Changing a minibinder against a PrcB C-terminal domain

Our target is the PrcB C-terminal domain-containing protein from Calderihabitans maritimus.

Here is the target sequence we use: MGQVLVGLEKLPAPQAANWVESLHRSAGVFQKKFGGYRVLLIAAGEKPTGGYDVKVEQVSLQEGKKWVVQVVFTEPKPGQMVTQAITYPYEVVAIPDDGHPIEVHKVEGKILEKLRIQEAE

And here is the starting binder: SDRFIRLVLLSDGSYVELPRDRFRSNEDVRRWLEANPEVLERLRRSAIELYLRIAGELRHIRIPPQ

However plausible they seem, all the structures and binding effects here are computed predictions, not measurements.

We begin with L7H, in the binder's first strand, and the predicted outcome for engagement of the target is essentially no change. Leucine's backbone hydrogen bond to target Q58 goes, while histidine rests against target K110 and binder R20 bonds to the backbone of target E57. These may cancel out, and the parent sequence stays.

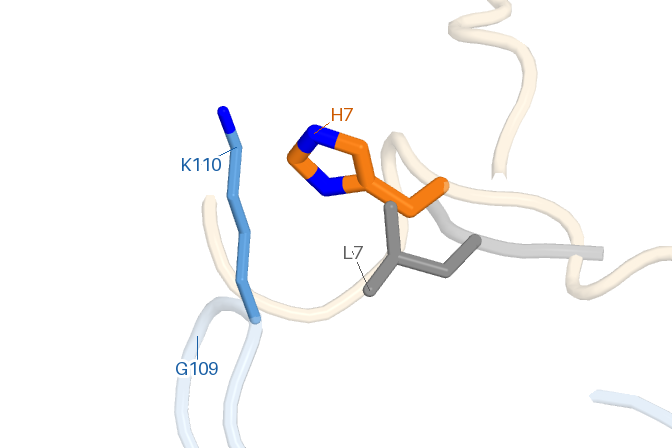
L7H beside target G109 and K110, with the old side chain gray, the new one orange and the target's residues blue. In every panel, a dashed line is a polar contact in that particular model; the text follows the consensus of the predictions, so the two can differ.

Following L9H and H60V, in the first and fourth strands, the modelled complex is less stable. H9 keeps the backbone bond to target Q62 and adds contact with target Q70, K110 and L112, while position 60 only grazes target Q3 either way. Elsewhere, binder I48 loses its backbone pairing with target L61. We keep neither change.

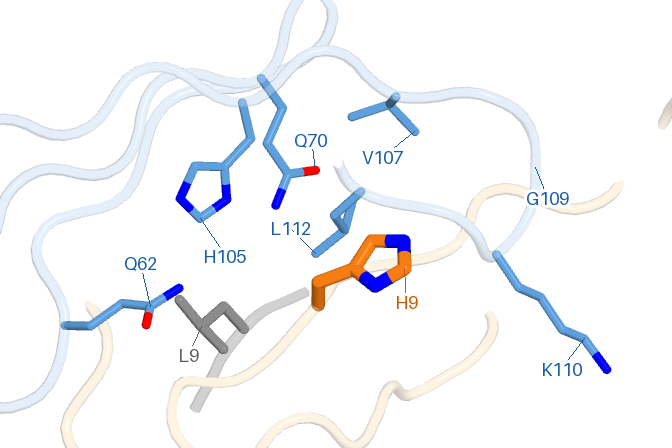
L9H among target Q62, Q70, K110 and L112.

For the candidate with L9S and, in the third strand, L50F, predicted affinity declines sharply. In the parent sequence, L9 bonds to target Q62 and L50 brushes target Q58 through S60. This candidate cannot be placed reliably on the target, so we have no new contacts to explain the loss.

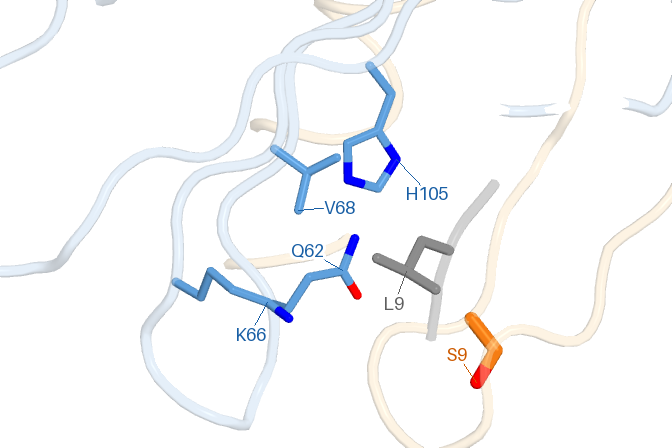
L9S laid onto the parent's pose, near target Q62, V68 and H105.

With L9H and Y15S, the binder is expected to hold the target about as firmly. Serine gives up the second strand's contact with target L112, but H9 now touches that leucine and still bonds to target Q62. Perhaps one ring covers for the other. The parent sequence stands.

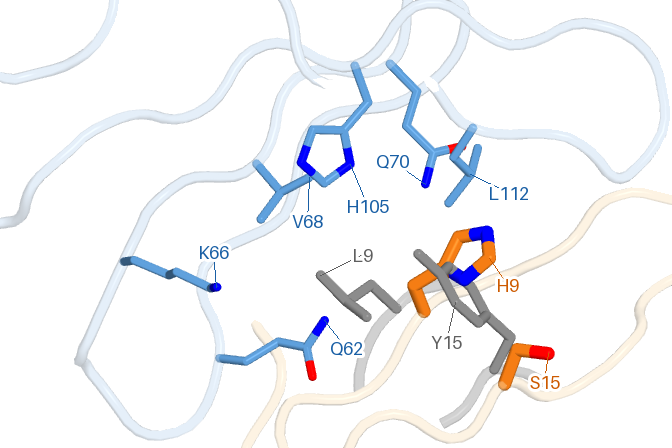
L9H and Y15S with target Q62, Q70 and L112.

Now take L7Y, where the computed outcome for engagement is an improvement. Tyrosine preserves the backbone bond to target Q58 and also lies against the target loop at G109 and K110. Histidine reached K110 but lost that bond, so having both may be what helps. L7Y joins the parent sequence.

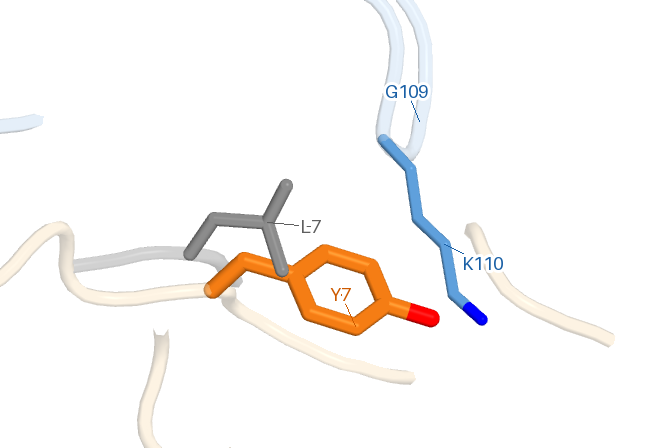
L7Y beside target G109 and K110.

Following E49R, in the third strand, the complex is predicted to be about equally stable. Arginine loses glutamate's packing against target L61, but the two backbones remain paired. That suggests the backbone matters more here than the charge, and we stay with E49.

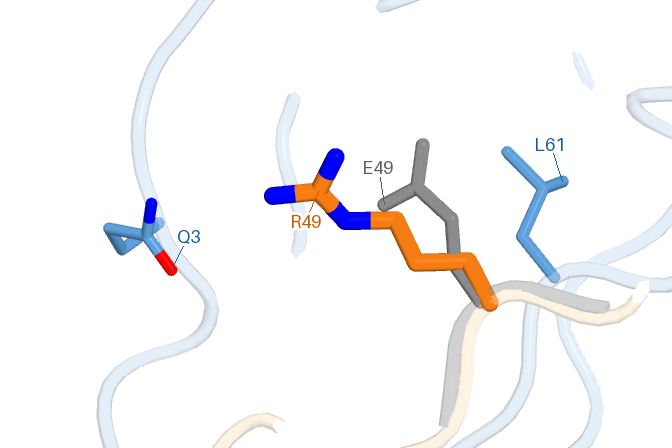
E49R near target Q3 and L61.

For R53D, further along that strand, modelled affinity declines. Arginine forms a salt bridge with target E91 and a hydrogen bond to the backbone of target V56. Aspartate loses both, though it bridges to target K55 and stays paired with target E57. A long, positive side chain probably suits these two glutamates better, so R53 remains.

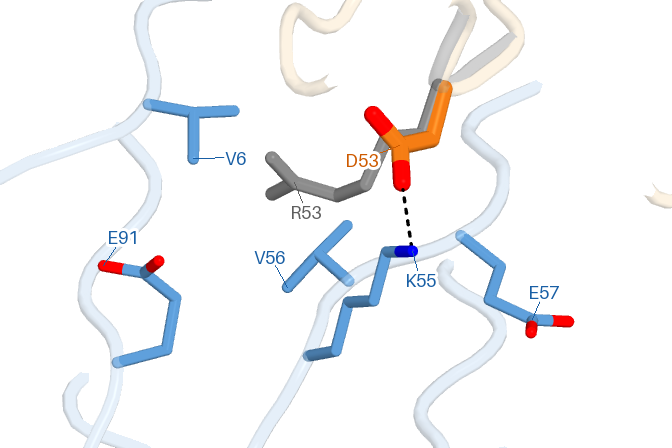
R53D among target K55, V56, E57 and E91.

With L58I, in the fourth strand, the binder's predicted hold is much the same. Both side chains touch target V6, and the other partner switches from target V59 to V56. This patch of valines seems to accept either hydrophobic shape. We keep leucine.

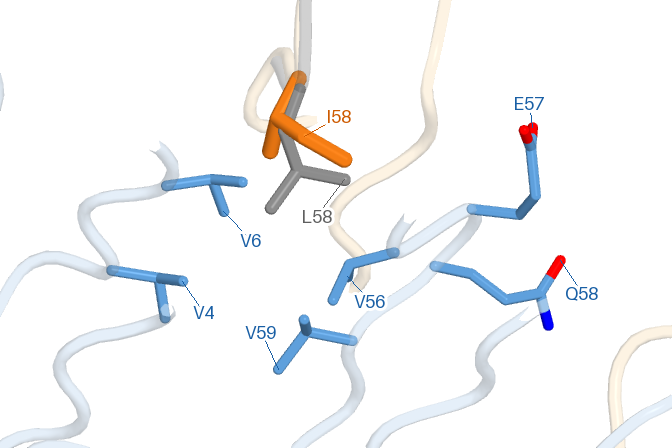
L58I with target V6, V56 and V59.

The predicted outcome of L9M with L10A is a large loss of engagement. The parent's L9 bonds to target Q62, which L10 only skims. No dependable arrangement emerges for the new complex, so we cannot trace the loss to a contact or to either change.

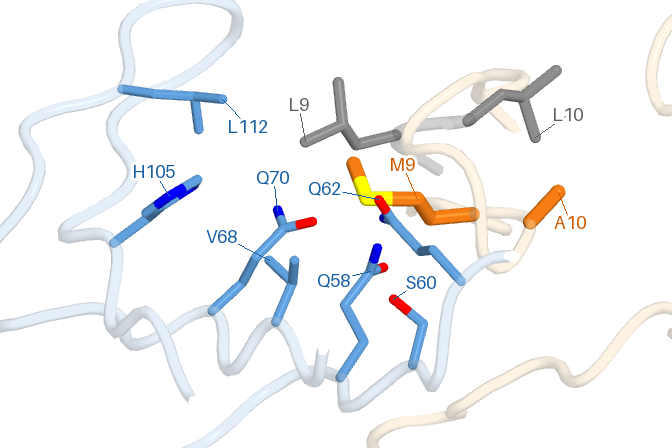
L9M and L10A laid onto the parent's pose, near target Q62, Q70 and L112.

Following V8I and L10A, the computed complex is far less stable. These first-strand positions lose their faint contacts with target Q58 and Q62, the binder shifts, and its Y51 leaves target W67. The original residues may support the binder's own fold, though that is an inference. We retain both.

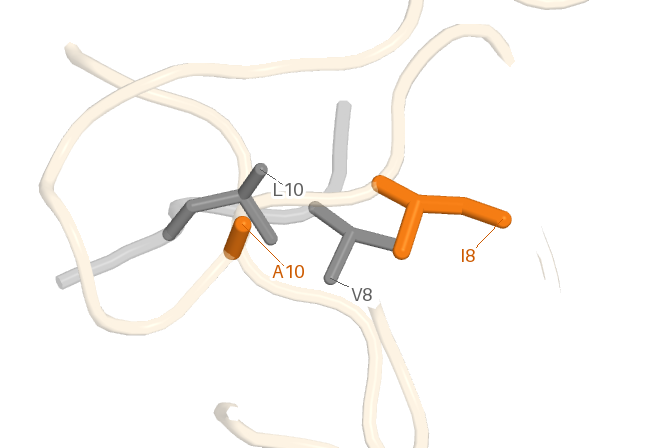
V8I and L10A, with the old binder laid onto the new pose and no target residue close enough to draw.

For the candidate with two loop changes, S11A and I48L, predicted affinity falls steeply. Alanine touches target Q62 but has no hydroxyl to replace serine's hydrogen bond to target E63. L48 trades contact with target S60 for G64 and pairs with the backbone of target L61, while binder Y7 leaves target G109. Either change could be responsible, and both are dropped.

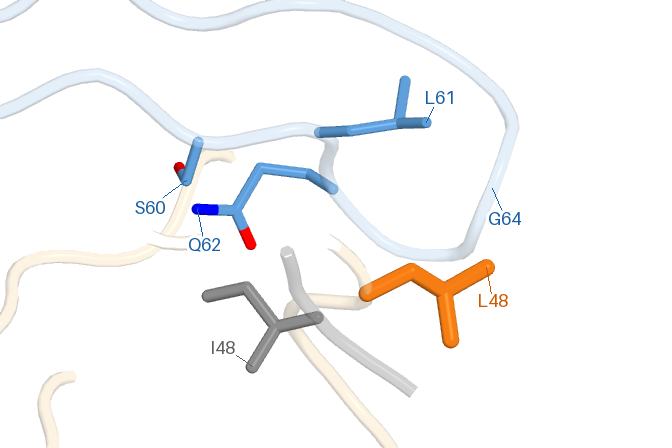
I48L beside target S60, L61, Q62 and G64.

With Y51N, in the third strand, the binder is expected to hold the target far less firmly. Asparagine still touches target V4 and V59, keeps the backbone pairing with V59 and even adds a hydrogen bond there, but it loses target W67. A small polar group apparently cannot replace an aromatic ring on this hydrophobic surface. Y51 stays.

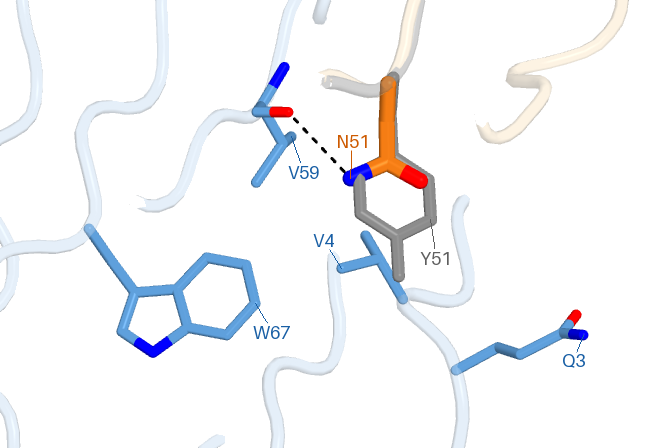
Y51N among target V4, V59 and W67.

Next come R6S and A47R, whose modelled outcome for engagement is an improvement. In the first strand, position 6 gives up its bond to the backbone of target E57, and loop position 47 loses its backbone pairing with target E63. Both new residues touch the target only lightly. Meanwhile, binder Y7 gains a backbone bond to target Q70, and binder L50 settles against target Q58. The benefit may be indirect, and we cannot credit either change alone. Both enter the parent sequence.

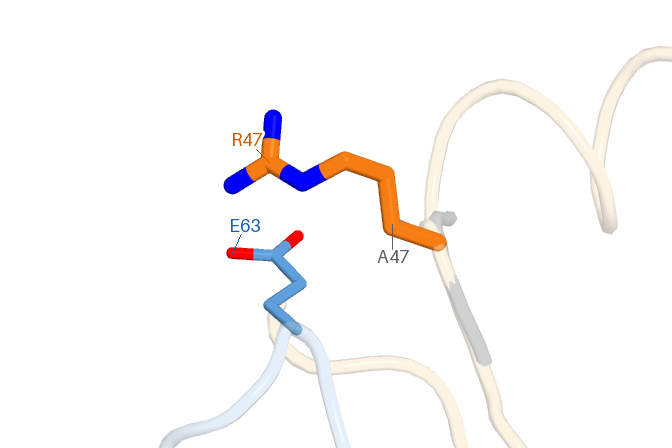
A47R near target E63.

Following V8D and L9S, the predicted complex is much less stable. The backbone bond to target Q62 moves from position 9 to position 8, and binder Y7 loses target Q70, G109 and K110. Replacing two hydrophobic residues with polar ones may displace the first strand. Neither is carried forward.

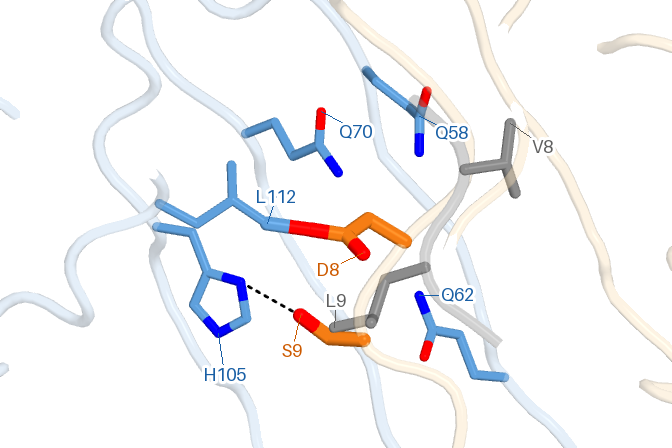
V8D and L9S with target Q58, Q62 and Q70.

For the L50N and R53K candidate, computed affinity drops a long way. The parent's L50 lies against target Q58, and its R53 bridges to target E91. Lysine keeps the positive charge, but the candidate's placement is too uncertain to tell us which contacts survive. We set it aside.

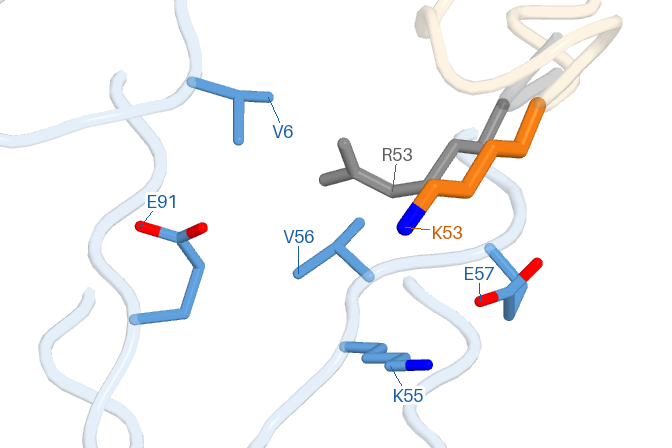
R53K with target K55, V56, E57 and E91.

With W32Y, in the first helix, the binder is predicted to hold on about as firmly. Neither aromatic residue makes lasting contact with the target, which fits that result. The parent sequence is unchanged.

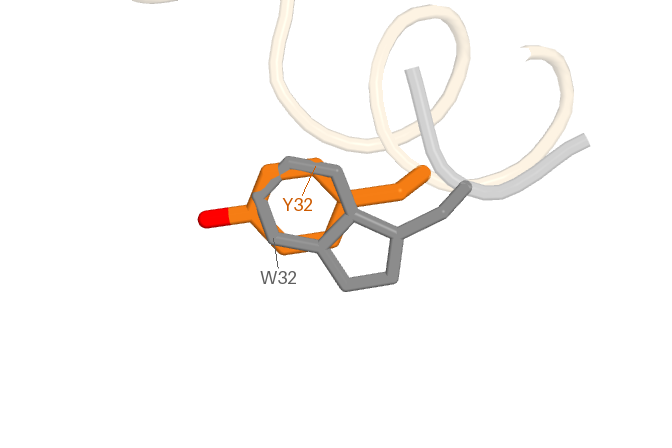
W32Y, with no target residue close enough to draw.

The expected outcome of E17L with I48A is a large loss of engagement. Position 17, in the second strand, loses its slight contact with target K110. Alanine gives up isoleucine's packing against target S60 and Q62 and merely brushes target L61, while binder Y7 leaves target G109. Lost packing is a plausible cause, but the changes are not tested separately, and we keep neither.

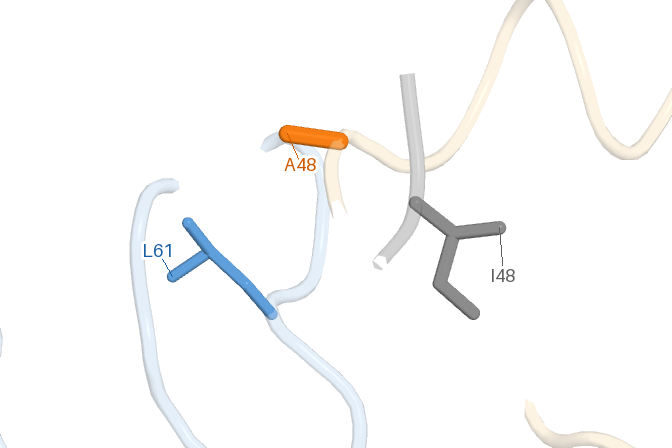
I48A near target L61, with the old binder laid onto the new pose.

So the best design carries R6S, L7Y and A47R, and it is predicted to bind far better than the starting binder.

Here is its sequence: SDRFISYVLLSDGSYVELPRDRFRSNEDVRRWLEANPEVLERLRRSRIELYLRIAGELRHIRIPPQ

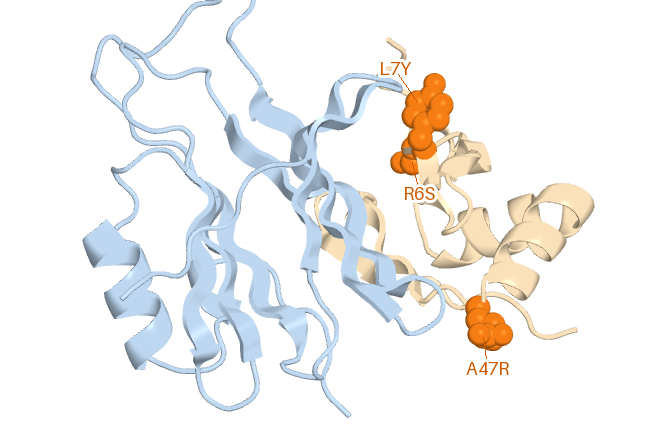
The whole final complex, with the target pale blue, the binder pale orange and the side chains changed by R6S, L7Y and A47R as orange spheres.

What does this target want from a binder? The predictions favor a strand that pairs its backbone, through binder positions 49, 51 and 53, with target L61, V59 and E57. Along it, they favor an aromatic ring at 51 for the hydrophobic surface and arginine at 53 to reach target E91, while 49 tolerates either charge. Nearby, 58 can be leucine or isoleucine.

On the binder's first strand, they favor tyrosine at 7, against target G109 and K110, and they favor serine at 6 and the loop's arginine at 47 as a pair. They also support keeping hydrophobic V8, L9, L10, I48 and L50, along with the hydroxyl of S11, although that evidence comes from combined changes, and histidine at 9 is tolerated alongside Y15S. What they suggest avoiding is a small polar residue at 51, a negative charge at 53, and trimming the leucines at 9 and 10, even where direct contact with the target looks slight.